Interviewer: What is the target?

Designer: Rpo5, a subunit of DNA-directed RNA polymerase. The binder is an antibody Fv. Every structure and binding effect here is computed; nothing is measured.

Interviewer: The target sequence is: MDENKKLNFNPHDHVLVPKHTKISEEEKQKILQQYNVSLKQLPKILRLDPALQNIEVQKGDLIKIERKSPTTNKAVVYRVVV

The starting antibody is: VH: QVQLQESGPGLVKPSETLSLTCTVSGGSLTNRDYSWGWIRQPPGKGLEWIGSINYRGSTYYNPSLKSRVTISVDTSKNQFSLKMNSMTAADTAVYYCARGFIPNPGEGYDVHESYFDYWGQGTLVTVSS VL: QSALTQPPSVSGAPGQRVAISCTGSSANIGDLFSVHWYQQLPRTAPKLLIYGDDERPSGVPDRFSGSQSGTSASLVITGLQPEDEADYFCQSFDVDSQATVFGTGTKVTVL

A model of the two together, with the target as the first chain:
């Protein structure tokens, strides 16, 4: 089922929504190796999360989340799609 | 050391509402690393998760019970509570409160996986006409 | 509301090895979520025994070990002792129902 269709807006158009991008499988493996973590140890994001509605994702994909904070210029976190 | 203690009536009539309270000592309900859960066990049977509440007040419920369950918190008393409507004989069980550790806490992306590292002693609730 | 499947009972003599399986599906056991185990001694509350598939809380002896492979997990007790006679439950998170799920429970009997 394609739950990512049919929305009339892009959540990324709102100033308060952090930027969400799908990481390639090659880069995902590099990140897991670099931080010496498994997917089980990473924070999660649901496949049907509204922030992912315009991104084709599968269970196990890694999502990069970039947010500008009031006290820093940029914060990056990773979440695994579940 | 964290301790949890259930309190409430041991007998509930069919169709009425169960109300239980869990009093927490030695820990804070506002710690982002923890959630607070209710689990029940019918006599001689297995464990069933009822629901949990996290530090922000977000609640998560077993889908099979969700329509009749409410979990709430009172931070001034360091307590969290369970209300379960429309009780039947099938709801007779020992009710436990428990602290859940959240391995991957995160704001705005609630996947509420946890494991329960501290449990109350349990309280038997009998539903009898 | 799904449950993880465990054998109803296992038994062993003191000093022997017993294994308890916990069988699920790709929605609850696999590469994305961990399995946890609880010991419930008679007439007591459950106690966390294993977390994160294979980690032991402080005070749990190393004769208890956990593992996970595919859509199944296993709890192994080596050097079985009389105080190990209890009910054992696995637990995971089911992403499809967004619910915590417990296993059906296994009674360990020490002969």
């Amino acid at each position: 089922m394609d739950e990512n269709k049919k929305l009339n807006f892009n959540p990324h158009d709102h100033v308060l929504v952090p930027k969400h991008t799908k990481i390639s499988e090659e880069e995902k493996q590099k990140i897991l190796q670099q931080y010496n973590v498994s997917l089980k140890q990473l924070p999660k994001i649901l496949r049907l999360d509204p922030a992912l509605q315009n991104i084709e994702v599968q269970k196990g994909d890694l999502i990069k989340i970039e947010r500008k904070s009031p006290t820093t210029n940029k914060a990056v976190v990773y979440r695994v799609v579940v | 050391q964290v301790q949890l203690q259930e309190s409430g009536p041991g007998l509930v009539k069919p169709s009425e509402t169960l109300s239980l309270t869990c009093t927490v000592s030695g820990g804070s309900l506002t710690n982002r690393d923890y959630s607070w859960g209710w689990i029940r066990q019918p006599p001689g049977k297995g464990l069933e998760w009822i629901g949990s509440i996290n530090y922000r007040g977000s609640t998560y419920y077993n889908p099979s019970l969700k329509s009749r369950v409410t979990i709430s918190v009172d931070t001034s008393k360091n307590q969290f509570s369970l209300k379960m409507n429309s009780m039947t004989a099938a709801d007779t069980a020992v009710y436990y409160c428990a602290r859940g550790f959240i391995p991957n806490p995160g704001e705005g992306y609630d996947v509420h996986e946890s494991y329960f590292d501290y449990w109350g002693q349990g309280t038997l609730v009998t539903v009898s006409s | 509301q799904s449950a993880l499947t465990q054998p109803p009972s296992v038994s062993g003599a003191p000093g022997q090895r017993v294994a308890i399986s916990c069988t699920g599906s790709s929605a609850n056991i696999g590469d994305l979520f961990s399995v946890h185990w609880y010991q419930q001694l008679p007439r007591t509350a459950p106690k966390l025994l294993i977390y994160g598939d294979d980690e032991r809380p402080s005070g749990v002896p190393d004769r208890f070990s956990g593992s996970q492979s595919g859509t199944s997990a296993s709890l192994v007790i080596t050097g079985l002792q009389p105080e190990d006679e209890a009910d054992y439950f696995c637990q995971s998170f089911d992403v499809d129902s967004q619910a915590t799920v417990f296993g059906t429970g296994t009674k360990v009997t020490v002969l």

Where does it sit?

Designer: On a surface running from L39 and K40 through K44 and L46, and including R79 and V82. Target residues carry no prefix; H: and L: mark the antibody's heavy and light chains, each numbered sequentially. CDR-H3 and CDR-L1 supply most contacts. We compare each variant with the reference, the best design so far.

Interviewer: What happens with L:G30->K + L:D31->F?

Designer: In CDR-L1, the glycine's backbone hydrogen-bonds to K40, while the aspartate grazes L39 and K40. This variant comes out far behind in the prediction, with no reliable placement on the target. Added bulk, or a positive charge beside K40, may be responsible.

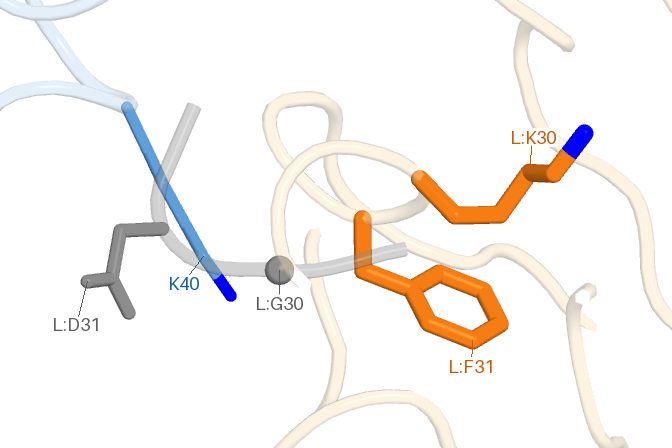
L:G30->K + L:D31->F overlaid on the earlier pose near K40, with old side chains gray, new ones orange and target residues blue. In every panel, a dashed line is a polar contact in that particular model; the description keeps to bonds found in a majority of the models.

Interviewer: And H:G106->T + L:L32->V?

Designer: H:G106, in CDR-H3, brushes R79; L:L32 rests against L39 and V82. Predicted binding is essentially unchanged. Threonine also just brushes R79, and valine keeps both hydrophobic partners, suggesting that a shorter nonpolar side chain suffices. We keep the starting design.

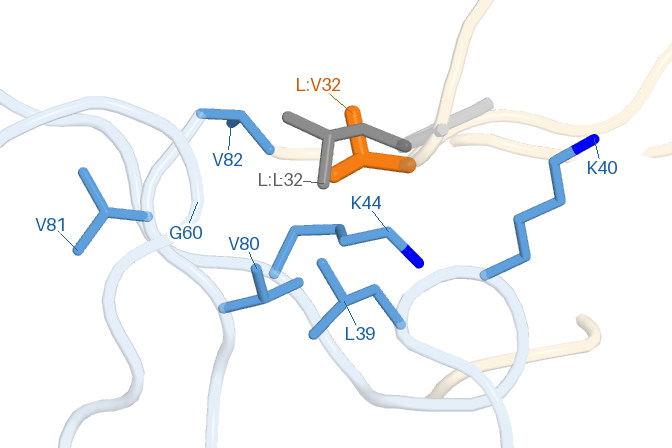
L:L32->V among L39, V80 and V82.

Interviewer: How about L:G30->S + L:D31->V?

Designer: These again replace the glycine bonded to K40 and its lightly touching neighbor. The result is a tie in silico, so the reference stands. Serine loses the hydrogen bond and valine makes only glancing contact. Modest side chains seem tolerable here.

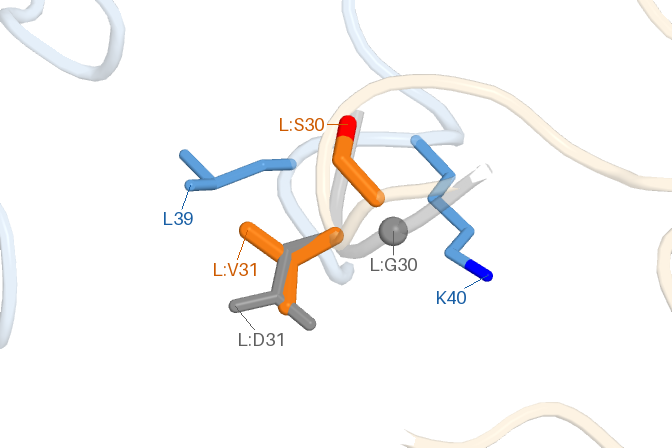
L:G30->S + L:D31->V beside L39 and K40.

Interviewer: What about L:D31->S + L:F33->H?

Designer: L:D31 is peripheral, while L:F33 lies against K44 and V82. The pair is predicted to diminish binding. Histidine keeps K44 but loses V82, serine skims K59 and V82, and CDR-H3 contacts rearrange. A more polar ring may suit V82 poorly, though neither replacement is tested alone.

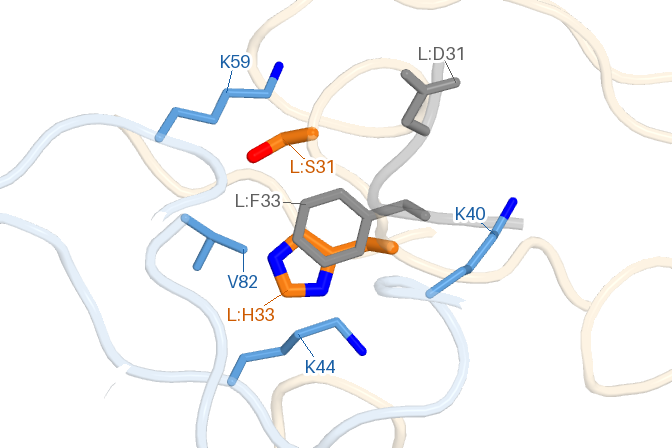
L:D31->S + L:F33->H near K44, K59 and V82.

Interviewer: How does H:E107->I + L:D31->L fare?

Designer: Both acidic residues make only faint contact, the glutamate with R79 and the aspartate with L39 and K40. The variant underperforms in silico. H:I107 gains a backbone hydrogen bond to R79, but H:Y109 leaves I65 and L:F33 leaves K44. Removing negative charge near this basic surface might also cost something.

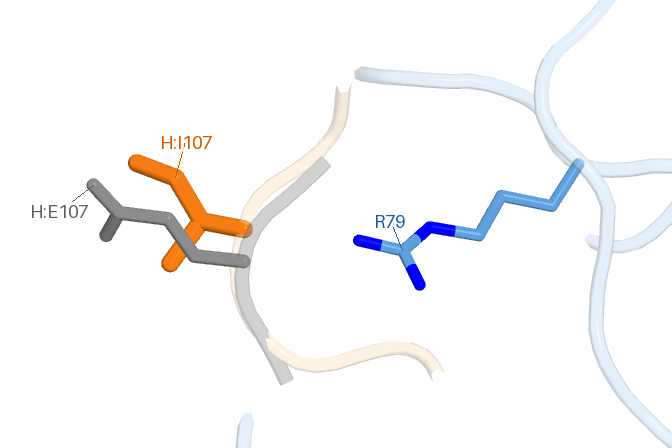
H:E107->I beside R79.

Interviewer: What does H:P105->D do?

Designer: This CDR-H3 proline has no consistent target contact. Its replacement is predicted to boost binding and becomes the reference. The aspartate's backbone hydrogen-bonds to R79, although L:F33 loses K44. Removing proline's ring plausibly frees the loop to reach the arginine; no new salt bridge appears.

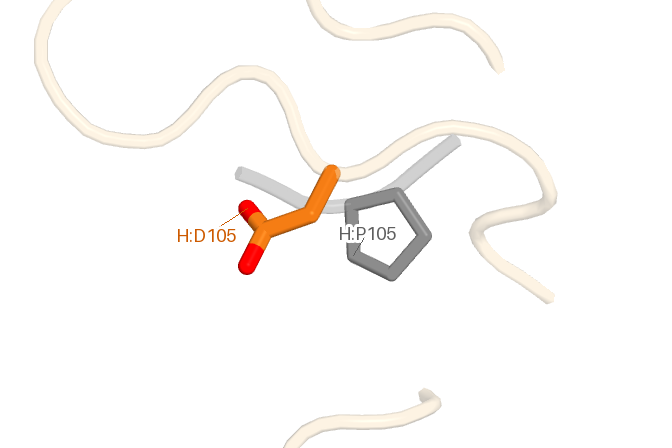
H:P105->D, with no target residue close enough to draw.

Interviewer: And H:G106->Y + L:F33->M?

Designer: The glycine skims R79, and the phenylalanine now leans on V82. The prediction comes out level, leaving the reference in place. Tyrosine gains no real contact, while methionine preserves the one with V82. That patch apparently accepts a nonpolar side chain without a ring.

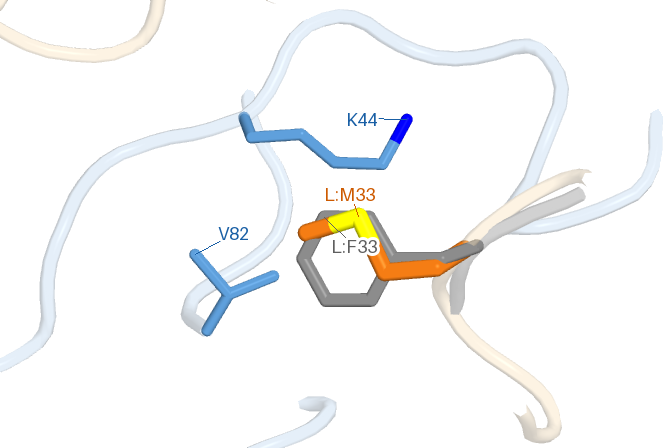
L:F33->M near K44 and V82.

Interviewer: What follows from H:E107->K + H:Y109->S?

Designer: The glutamate grazes R79. The tyrosine hydrogen-bonds to H20 and lies against I45, I65 and R79. This variant outperforms the reference in silico, and both replacements carry forward.

The new residues each meet P43, and serine hydrogen-bonds to the K44 backbone. H:D110 forms a backbone-to-backbone hydrogen bond with K44, H:N104 bonds to the Q41 backbone, and H:G108 takes over the R79 bond from H:D105. Shedding the large ring may let the loop settle along the target's strand, but the credit belongs to the pair.

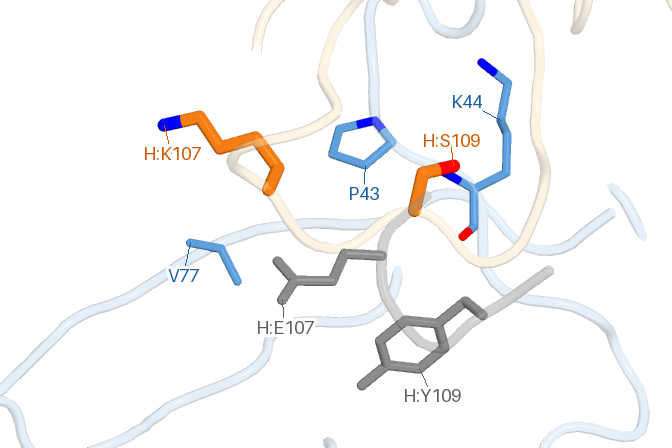
H:E107->K + H:Y109->S near P43, K44 and V77, with the old binder overlaid on the new pose.

Interviewer: How about H:N104->I?

Designer: Besides its bond to Q41, the asparagine contacts P43. There is no appreciable change in predicted binding, so asparagine stays. Isoleucine nestles against Q41, L42 and P43, perhaps making up for the lost hydrogen bond through nonpolar contact.

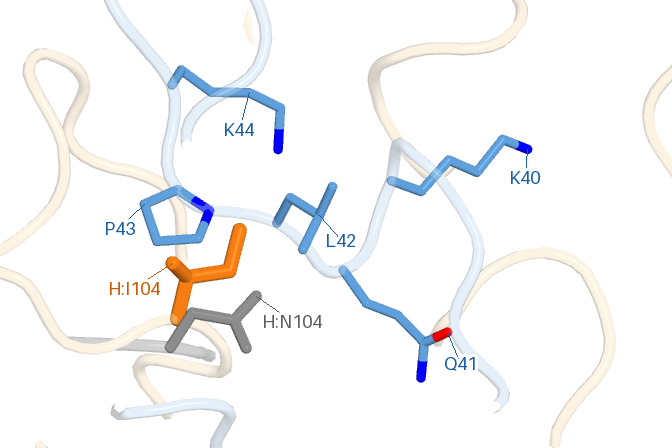
H:N104->I beside Q41, L42 and P43, with the old binder overlaid on the new pose.

Interviewer: What about H:G108->Y + L:L32->D?

Designer: H:G108 bonds to R79 through its backbone. L:L32 now sits among L39, K59, V80 and V82, with its backbone bonded to K44. The variant underperforms badly in silico and yields no dependable pose. Tyrosine could crowd the heavy loop, and aspartate puts charge on a largely hydrophobic patch.

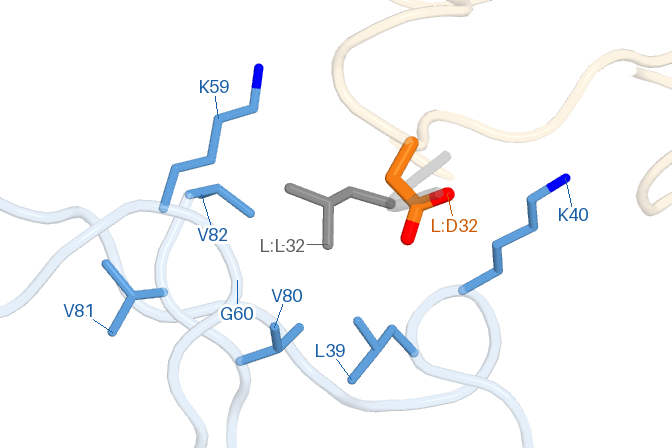
L:L32->D near L39, V80 and V82, overlaid on the earlier pose.

Interviewer: And L:S26->T + L:L32->D?

Designer: The serine's backbone hydrogen-bonds to K59, and the leucine occupies that same patch. These replacements are predicted to diminish binding sharply, again without a credible pose. Since serine to threonine is conservative, suspicion falls on the shared aspartate, which is probably costly to bury.

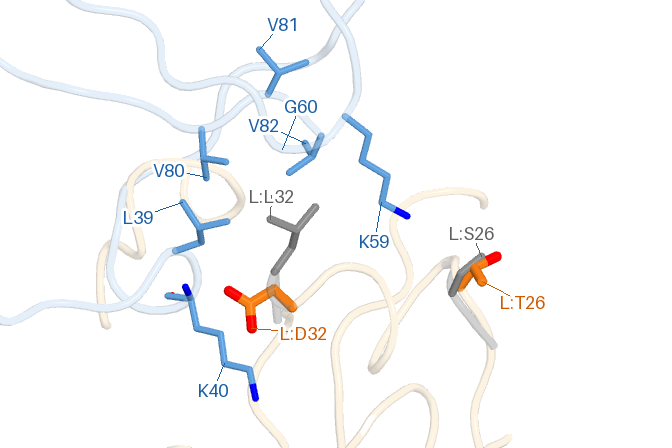
L:S26->T + L:L32->D overlaid on the earlier pose, with L39, K59 and V82.

Interviewer: What happens with L:L32->Y + L:S34->W?

Designer: The leucine covers the patch around V80, while the serine hardly reaches K40. This pair comes out ahead in the prediction and becomes the reference.

Tyrosine retains leucine's contacts, extends to G60 and hydrogen-bonds to its backbone. Tryptophan lies against K40 and Q41 and bonds to the K40 backbone, although H:N104 loses its Q41 bond. Each ring combines broad surface with a hydrogen-bond donor, which likely suits a hydrophobic area edged by exposed backbone. Their separate contributions are unknown.

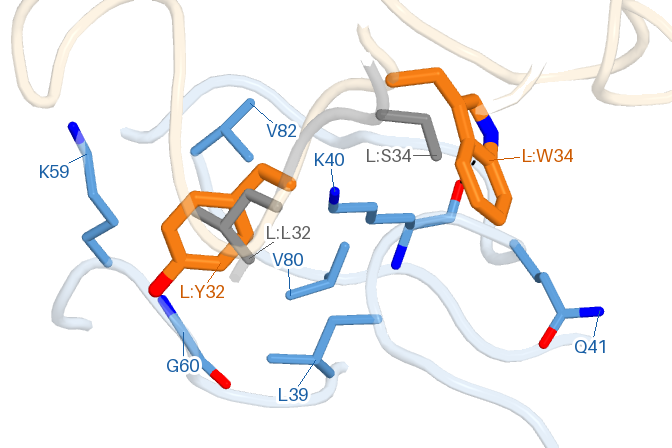
L:L32->Y + L:S34->W among K40, Q41, G60 and V82.

Interviewer: How does H:L29->I + H:K107->E fare?

Designer: H:L29, in CDR-H1, has no persistent contact, and the lysine now only brushes P43. The variant comes out behind in the prediction. Isoleucine stays uninvolved. Glutamate's backbone bonds to R79, but H:S109 leaves P43, and H:D110 loses I45 and its K44 bond. Lysine may therefore matter indirectly, through loop shape.

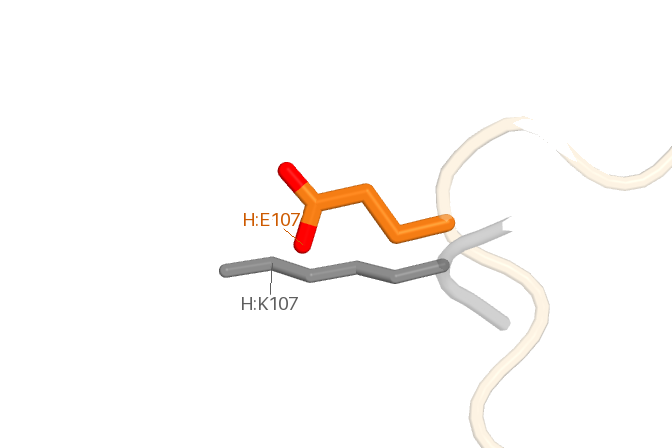
H:K107->E, with no target residue near enough to show.

Interviewer: And H:K107->I + L:W34->D?

Designer: The lysine touches P43 lightly; the tryptophan grips K40 and Q41. In silico, this variant underperforms by a wide margin. Isoleucine reaches R67 and bonds to R79 through its backbone, while the same H:S109 and H:D110 contacts disappear. Aspartate scarcely meets K40, so opposite charge appears a poor substitute for the ring.

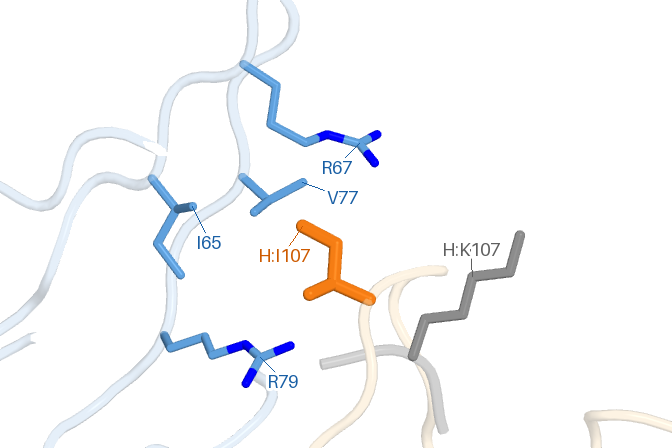
H:K107->I near I65, R67, V77 and R79.

Interviewer: What about H:G108->E + L:G30->Y?

Designer: Both glycines make backbone hydrogen bonds, to R79 and K40 respectively. The prediction puts this variant far behind, and the pose shifts. Both bonds vanish: glutamate meets L46, and tyrosine finds no stable partner. Salt bridges form from H:D105 to R67 and R79 and from H:K107 to D49, but H:D110 loses its strand contacts with K44 and I45. The larger side chains probably fit the earlier arrangement poorly.

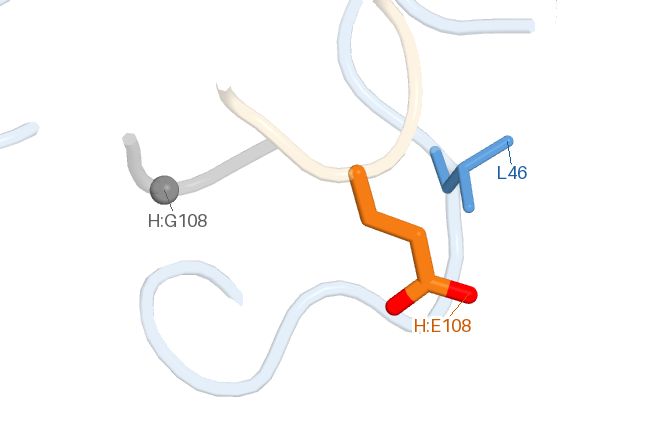
H:G108->E beside L46, with the old binder overlaid on the new pose.

Interviewer: And H:G108->D + L:Y32->W?

Designer: The glycine bonds to R79; the tyrosine covers the hydrophobic patch and bonds to G60. The combination is predicted to diminish binding. Aspartate keeps the R79 backbone bond, and H:D110 gains a salt bridge there. Tryptophan covers the same residues but loses the G60 bond. That loss, or reduced loop flexibility without glycine, could explain the decline.

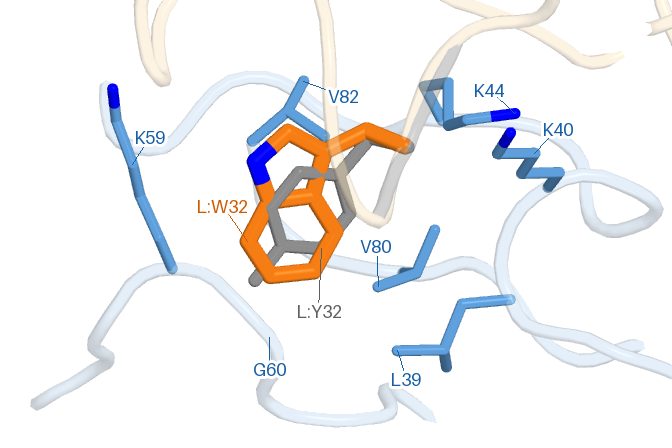
L:Y32->W among L39, G60, V80 and V82.

Interviewer: Which design is best overall?

Designer: The one carrying H:P105->D + H:E107->K + H:Y109->S + L:L32->Y + L:S34->W. It comes out far ahead of the start in the prediction, with moderate confidence in its interface.

Its sequence is: VH: QVQLQESGPGLVKPSETLSLTCTVSGGSLTNRDYSWGWIRQPPGKGLEWIGSINYRGSTYYNPSLKSRVTISVDTSKNQFSLKMNSMTAADTAVYYCARGFIPNDGKGSDVHESYFDYWGQGTLVTVSS VL: QSALTQPPSVSGAPGQRVAISCTGSSANIGDYFWVHWYQQLPRTAPKLLIYGDDERPSGVPDRFSGSQSGTSASLVITGLQPEDEADYFCQSFDVDSQATVFGTGTKVTVL

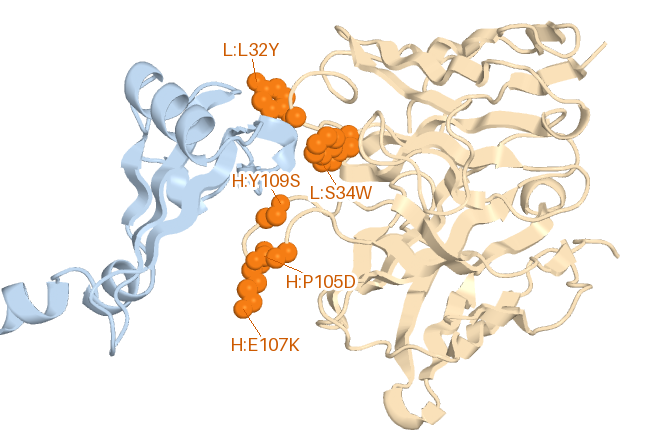
The final complex, with the target pale blue, the binder pale orange and changed side chains as orange spheres.

Interviewer: What does this target want from a binder?

Designer: The predictions favor CDR-L1 covering L39, V80 and V82 with nonpolar surface. Tyrosine at L:32, which also bonds to G60, does best in partnership with tryptophan at L:34 against K40 and Q41. L:33 suits phenylalanine or methionine, and L:30 a small residue.

In CDR-H3, they favor aspartate over proline at H:105, and lysine at H:107 with serine at H:109. Glycine at H:108 bonds to R79, while H:S109 and H:D110 follow the backbone around K44. The acidic H:E113 and L:D53 pair with K44 and K40, though neither is varied.

The predictions disfavor aspartate at L:32 or L:34, bulk at L:30 and replacements for H:G108, all judged from paired changes. Here, extra salt bridges do not make up for lost backbone bonds and close packing.